Variants of an antibody Fv against CusF

The starting design is an antibody Fv of 231 residues with no well-defined placement on its target, the Cu(I)/Ag(I) efflux system protein CusF from Pseudomonadaceae. All structures and outcomes here come from a structural model, so they are plausible predictions that no experiment has checked.

Target sequence: MNLAHFALATVLLLPTAQAAETATTPAVNQQPTVQTASVTGTVQKLMPEKNRIVIAHGPVPALGWPAMTMGFKATPAQIASLAPGDRIAFEFRSTGMRSTILRIEKR

Starting design: VH: EVQLVQSGAEVKKPGSSVKVSCKASGGTLDESVVSWVRQAPGQGLEWMGAIDTSVNTANYAQKFQGRVTITADESTSTAYMELSSLRSEDTAVYYCARLSLEDDGVYYWGQGTLVTVSS VL: NFMLTQPHSVSESPGKTVTISCTRSSGSITSNFVQWYQQRPGSAPTTVIYEVTKRPSGVPDRFSGSIDSSSNSASLTISGLKTEDEADYYCQSDLVRTLALIFGGGTKLTVL

Predicted structure:
Amino acid sequence: MNLAHFALATVLLLPTAQAAETATTPAVNQQPTVQTASVTGTVQKLMPEKNRIVIAHGPVPALGWPAMTMGFKATPAQIASLAPGDRIAFEFRSTGMRSTILRIEKR
Amino acid sequence: EVQLVQSGAEVKKPGSSVKVSCKASGGTLDESVVSWVRQAPGQGLEWMGAIDTSVNTANYAQKFQGRVTITADESTSTAYMELSSLRSEDTAVYYCARLSLEDDGVYYWGQGTLVTVSS
Amino acid sequence: NFMLTQPHSVSESPGKTVTISCTRSSGSITSNFVQWYQQRPGSAPTTVIYEVTKRPSGVPDRFSGSIDSSSNSASLTISGLKTEDEADYYCQSDLVRTLALIFGGGTKLTVL
């Protein structure tokens, strides 16, 4: 049992011998691409003191997102003209677990 | 500063359930993402699930789907993780972790709760 | 979903530099942010790198993070190693859609 697992780990090292291009150049500090997208949705909840809007949005194919409900960071000015139930179109930036409204308009 | 204080260690029999609490001290769990992560002795970190209290929606890792329930009570600033049908391989330290409101990707962790499952 | 693979252990002498790799099994390493955690025995993990390269307040600048799309990996680099850096280190990526935290298997750093 243990010998078979050890042997499998050894065999996995052999395929990497074909990666002759891996230079030891210092790793370039690459940032992930900041992802922007546009989508429509319905305002579920406004939290202006927290700079958040909860939106039930349609699919976002560019990011592989299904339709779902999530919170978006927004300014008080962006929030001020909205009410729960409003249909909106918006552009947002995703940088991790959170997304930020770039542009938003009522439909 | 917000601290997460978890309930104390538990010893459970196989087939039973455990419910671990995670209280935000000095703050709230409003508009929070709270994740639950476990670590078996000598093993790595394993994500179990999370709740987004702003929409009151929980998501679970496939491995735990059907056995884990994650909830939050905003009035007491306490999140809960319940794991049912316990087995010996569920022996682990269970952590809650809350996503920082200021720094995306930074989590504040509770102290951990040891759950021992033995017959 | 994807897996993150780390070496099981690394070791290096005080004052030297160590790099811990984190290789993603499918999809691009650039598609999701990478975090790094330090965990000392008996303690909860703490964040040392978030959003690939950023350090939380209080983390010394000898900790740095990077990604390399050609090897589909992220790296944690610790320069000027100190004995207090001896710990387990985990990489992690976020899945926004499900709130999932995908962890690497962890790397034990020994400072000899």

Binder residues carry the prefix H: for the heavy chain or L: for the light chain, and target residues have no prefix. Numbering runs sequentially along each chain and follows no antibody scheme. Each round makes one replacement in the parent, meaning the best design so far, and is judged against it.

Round 1. L:D94G, in CDR-L3, leaves predicted binding about the same. The glycine makes no lasting contact with CusF, and the parent's placement is too uncertain to say what the aspartate does. Removing a charge and freeing the backbone bring no evident benefit, so L:Asp94 stays.

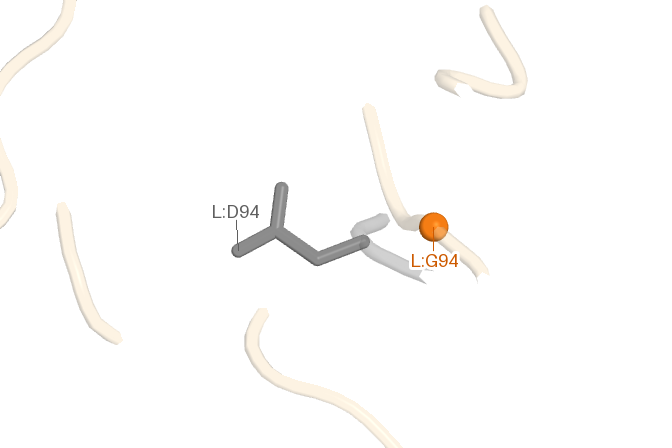
L:D94G, with the old binder laid onto the new pose and no target residue near enough to draw; close-ups show the old side chain in gray, the new one in orange and target residues in blue. Throughout, dashed lines are the polar contacts of just the one model drawn; the text follows the consensus of the predictions, so the two can differ.

Round 2. L:D94L puts leucine at the same position, and the predicted effect is neutral. Neither this variant nor the parent settles on the target. Since glycine and a hydrophobic side chain fare alike, this position is probably not what limits the starting design.

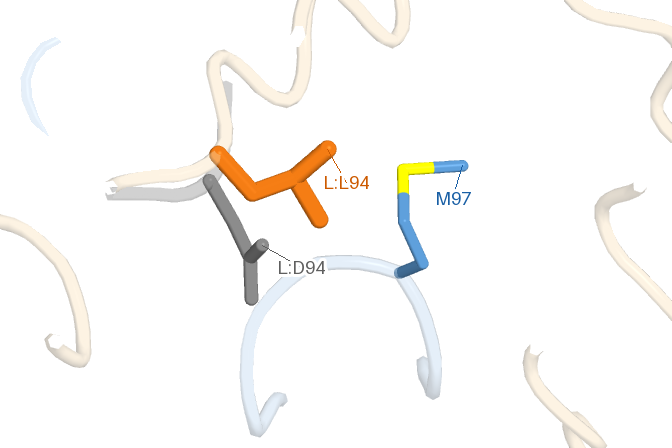
L:D94L with target Met97, the old binder laid onto the new pose.

Round 3. L:T30Y, in CDR-L1, makes no appreciable difference to predicted binding. Tyrosine offers much more packing surface than threonine, but the complex remains poorly defined, leaving no reliable contacts to interpret. The parent is unchanged.

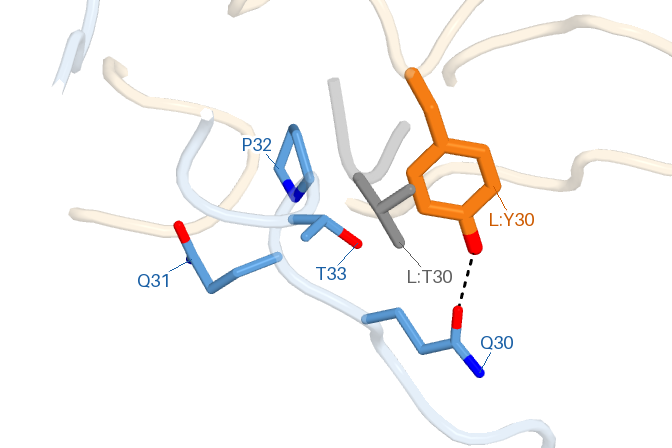
L:T30Y with target Gln30, Gln31, Pro32 and Thr33.

Round 4. With H:D104Y, in CDR-H3, the design is predicted to bind worse. A small acid gives way to a bulky, neutral ring. The binder's placement is uncertain both before and after, so contacts cannot explain the loss. H:Asp104 is retained.

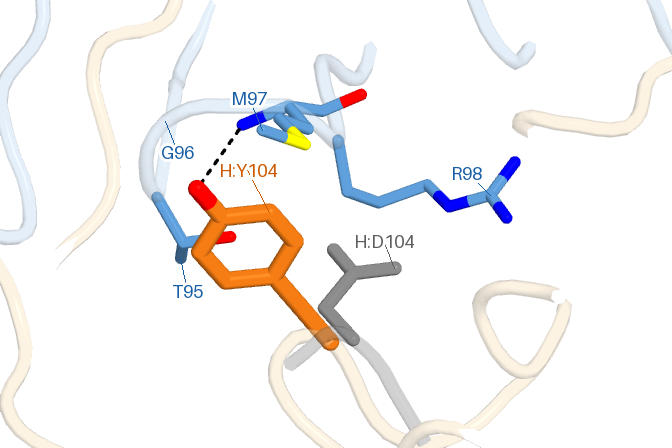
H:D104Y with target Thr95, Gly96, Met97 and Arg98.

Round 5. L:S31Q, in CDR-L1, is predicted to bind about as well as the parent. Glutamine reaches farther than serine but only grazes Gln35, probably too lightly to matter. The starting design remains the parent.

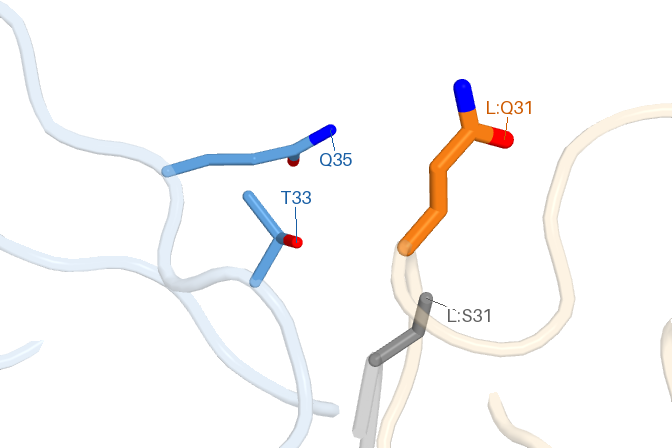
L:S31Q with target Thr33 and Gln35.

Round 6. H:S54L, in CDR-H2, has a large positive predicted effect. Where the serine version has no settled placement, H:Leu54 rests against Met47 and Arg52, both on target strands. Methionine and the aliphatic stem of arginine make a suitable surface for a nonpolar side chain, so the leucine probably supplies an anchor that the small, polar serine cannot. This variant becomes the parent.

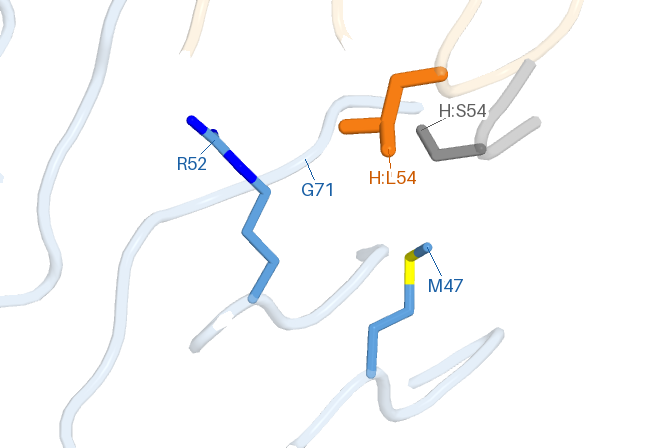
H:S54L with target Met47, Arg52 and Gly71.

Round 7. For L:F33L, in CDR-L1, the predicted effect is positive. Leucine lies against Thr33, Thr95 and Gly96, just as phenylalanine does, while on the other chain H:Val33 gains contact with Met97. The smaller side chain may let the Fv seat more closely around the target loop holding Gly96 and Met97. The replacement is carried forward alongside H:S54L.

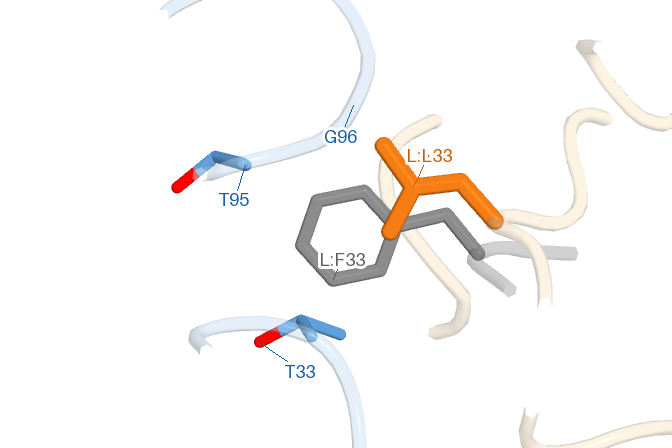
L:F33L with target Thr33, Thr95 and Gly96.

Round 8. L:V96M, in CDR-L3, is predicted to bind far worse. Valine sits against the loop residues Trp65, Gly96 and Met97. Methionine keeps these partners and also reaches Met70, but the binder shifts and L:Leu33 loses Gly96. The longer chain seems to displace a fit that suits compact valine, so an added contact need not mean a better interface. L:Val96 stays.

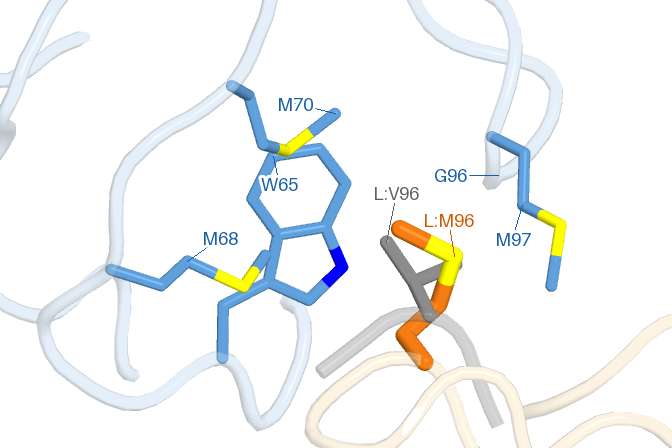
L:V96M with target Trp65, Met68, Met70, Gly96 and Met97, the old binder laid onto the new pose.

Round 9. L:E51K reverses a charge in CDR-L2, and the predicted effect is negative. The glutamate lies against Thr95 and forms a salt bridge with Arg98, whereas lysine brings a positive charge close to that arginine. The binder moves, and H:Val33 parts from Met97. Trading attraction for repulsion is the likely cause, and the parent stands.

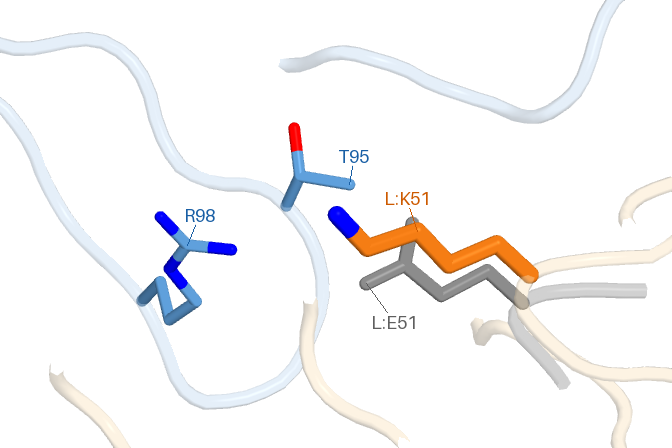
L:E51K with target Thr95 and Arg98.

Round 10. With L:E51Y at the same position, the design is predicted to bind worse. Tyrosine keeps the Thr95 contact and adds Pro32, but the salt bridge to Arg98 disappears, as does the contact between H:Val33 and Met97. Since a neutral residue also falls short, losing the salt bridge probably matters even without repulsion. L:Glu51 is kept.

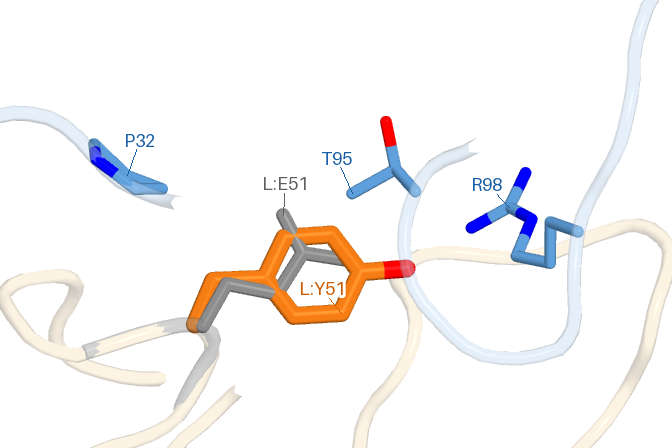
L:E51Y with target Pro32, Thr95 and Arg98.

Round 11. H:V55I, in CDR-H2, is predicted to bind better. Valine touches the strand residues Val54 and Met70, while isoleucine touches only Val54, so the contacts alone do not explain the gain. The slightly larger branched side chain may simply fit Val54 more snugly. It joins H:S54L and L:F33L in the parent.

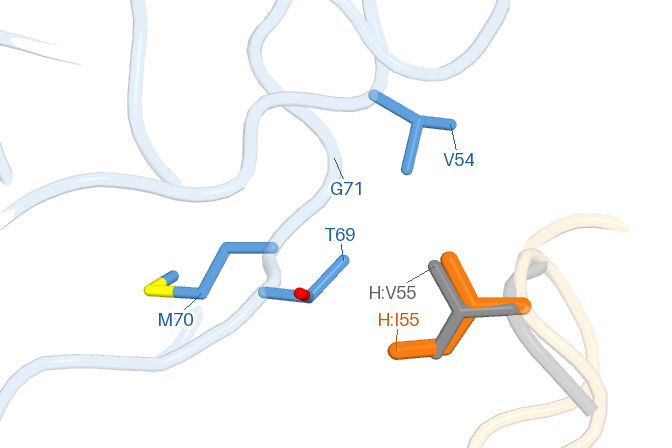
H:V55I with target Val54, Thr69, Met70 and Gly71.

Round 12. L:L33V shortens a CDR-L1 side chain, with little change in predicted binding. Valine holds Thr95 and Gly96 but no longer reaches Thr33, and L:Val96 loses its contact with Gly96. These losses appear tolerable, suggesting that either aliphatic residue serves here. The parent keeps L:Leu33.

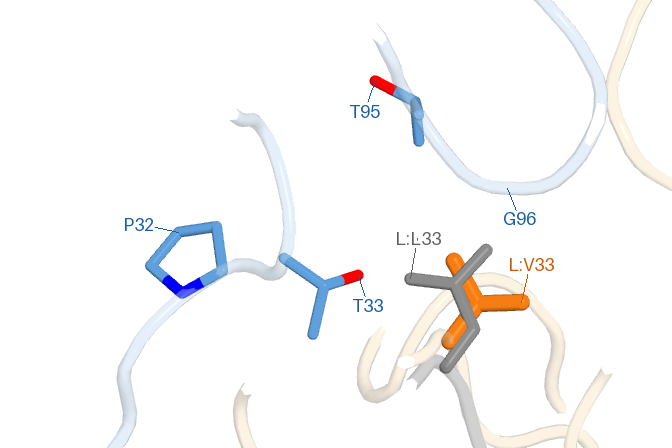
L:L33V with target Pro32, Thr33, Thr95 and Gly96.

Round 13. For H:D103W, in CDR-H3, the predicted effect is strongly negative. H:Asp103 has a backbone hydrogen bond with Arg98, while tryptophan finds no stable partner. The binder shifts, bringing H:Asp30 against Lys50, H:Leu54 against Val54 and H:Leu99 against Arg98. In exchange, H:Val33 loses Met97, H:Leu54 loses Gly71, and H:Leu101 loses its backbone hydrogen bond with Arg52. The bulky ring probably disturbs the loop arrangement that supports these hydrogen bonds, and it is not carried forward.

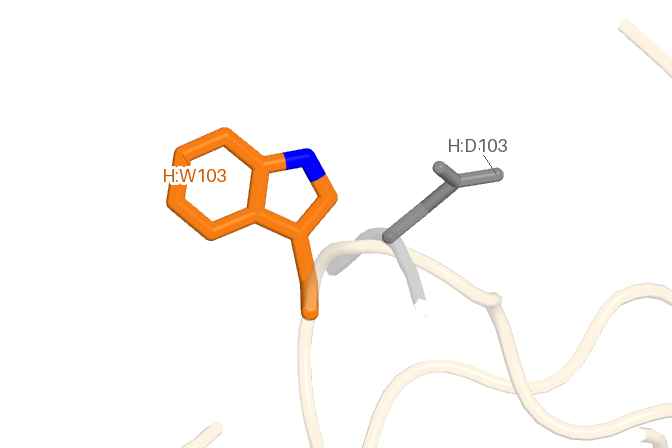
H:D103W, with the old binder laid onto the new pose and no target residue near enough to draw.

Round 14. L:R97Y, in CDR-L3, has a neutral predicted effect. Arginine rests on Pro66; tyrosine covers both Pro66 and Met68, and L:Thr30 gains a backbone hydrogen bond with Thr33. An aromatic ring suits proline and methionine, and the contacts do not show why it brings no advantage. L:Arg97 remains.

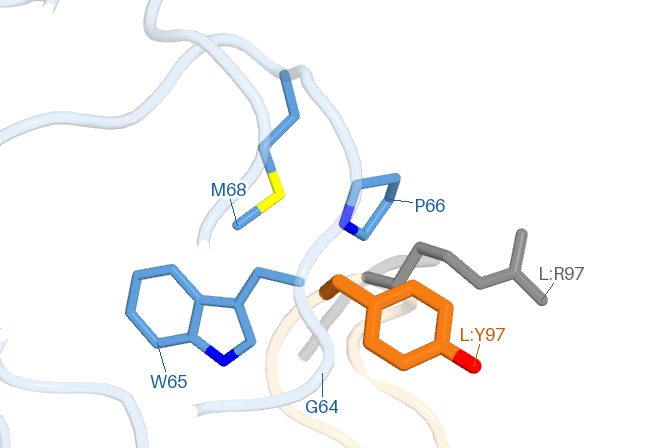
L:R97Y with target Gly64, Trp65, Pro66 and Met68.

Round 15. H:L101E, in CDR-H3, leaves predicted binding roughly level. Leucine lies against Met97 and has a backbone hydrogen bond with Arg52. In a shifted pose, glutamate forms salt bridges with Arg52, Lys73 and Arg98, plus backbone hydrogen bonds with Lys73 and Arg98. H:Asp30 also pairs with Arg52 and Arg98, and H:Ser100 gains a backbone hydrogen bond with Arg98. Meanwhile H:Glu31 loses its salt bridge with Arg52, H:Val33 leaves Met97 and H:Leu54 leaves Gly71. Lost packing and the cost of stripping water from charges may cancel the new pairings. The parent is unchanged.

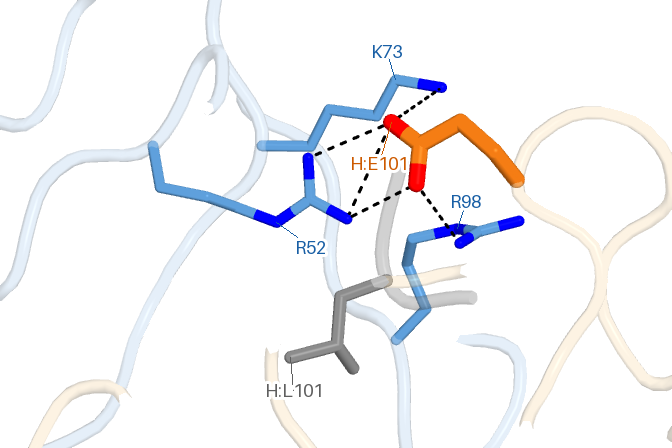
H:L101E with target Arg52, Lys73 and Arg98, the old binder laid onto the new pose.

Round 16. With H:D30I, in CDR-H1, the design is predicted to bind far worse. The aspartate only brushes Lys50, and isoleucine has no consistent contact. The binder moves so that H:Asp104 hydrogen-bonds to Thr95 and lies against Arg98, but H:Val33 loses Met97, H:Leu54 loses Gly71, and the backbone hydrogen bond between H:Leu101 and Arg52 breaks. So slight an original contact hardly explains so large a loss; the acid may help orient the binder toward a basic patch or maintain its loop's shape. H:Asp30 stays.

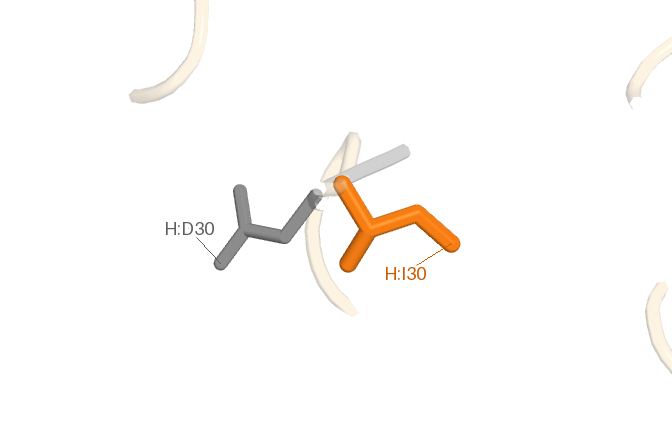
H:D30I, with the old binder laid onto the new pose and no target residue near enough to draw.

Round 17. L:L95Y, in CDR-L3, has a large negative predicted effect. Leucine makes only glancing contact with Met97, and tyrosine holds no steady contact at all. The pose changes and H:Leu54 loses Gly71. Direct contacts say little here, but leucine may support the shape of CDR-L3 in a way the larger ring cannot. The parent is retained.

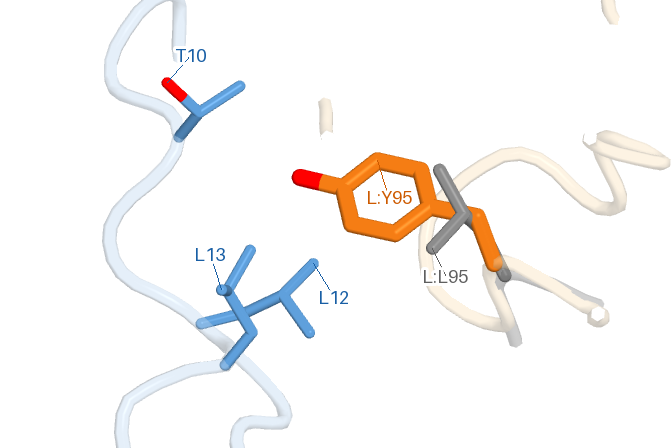
L:L95Y with target Thr10, Leu12 and Leu13, the old binder laid onto the new pose.

The best design of the series is the variant from round 11, which combines H:S54L, H:V55I and L:F33L. It is predicted to bind far better than the starting design, and its interface is modelled with confidence.

Final design: VH: EVQLVQSGAEVKKPGSSVKVSCKASGGTLDESVVSWVRQAPGQGLEWMGAIDTLINTANYAQKFQGRVTITADESTSTAYMELSSLRSEDTAVYYCARLSLEDDGVYYWGQGTLVTVSS VL: NFMLTQPHSVSESPGKTVTISCTRSSGSITSNLVQWYQQRPGSAPTTVIYEVTKRPSGVPDRFSGSIDSSSNSASLTISGLKTEDEADYYCQSDLVRTLALIFGGGTKLTVL

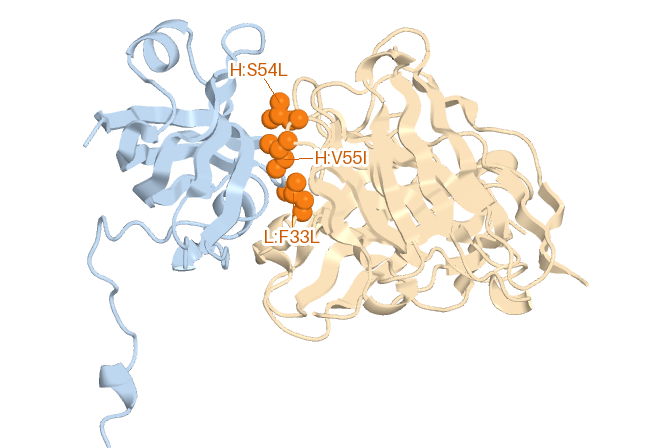
The whole final complex, with the target in pale blue, the binder in pale orange and the side chains that differ from the start as orange spheres.

The predictions favor medium-sized aliphatic side chains on two areas of CusF. On the strands, H:Leu54 covers Met47, Arg52 and Gly71 and accounts for the largest gain, with H:Ile55 beside it on Val54. Around the target's Gly96 and Met97 loop, L:33 suits leucine or valine, and L:Val96 fits against that loop and Trp65. Met97 is a shared partner, also met by H:Val33, H:Leu99, H:Leu101, L:Asp94 and L:Leu99.

They also favor acids facing the target's basic residues. L:Glu51 pairs with Arg98, and both alternatives tried there are predicted to bind worse. H:Glu31 pairs with Arg52, and H:Glu102 with Arg52 and Lys73, although neither position is varied here. Backbone hydrogen bonds from H:Leu101 to Arg52 and from H:Asp103 to Arg98 hold CDR-H3 against the same surface.

The changes to avoid, on these predictions, are a longer side chain at L:96, loss of the acid at L:51, and bulky aromatics at H:103 or L:95, and perhaps at H:104, which is varied only in the unsettled starting design. H:Asp30 and L:Leu95 are worth keeping even though they scarcely touch the target. Overall, the predictions favor compact nonpolar packing and matched charges that preserve this pose over extra contacts gained by shifting it.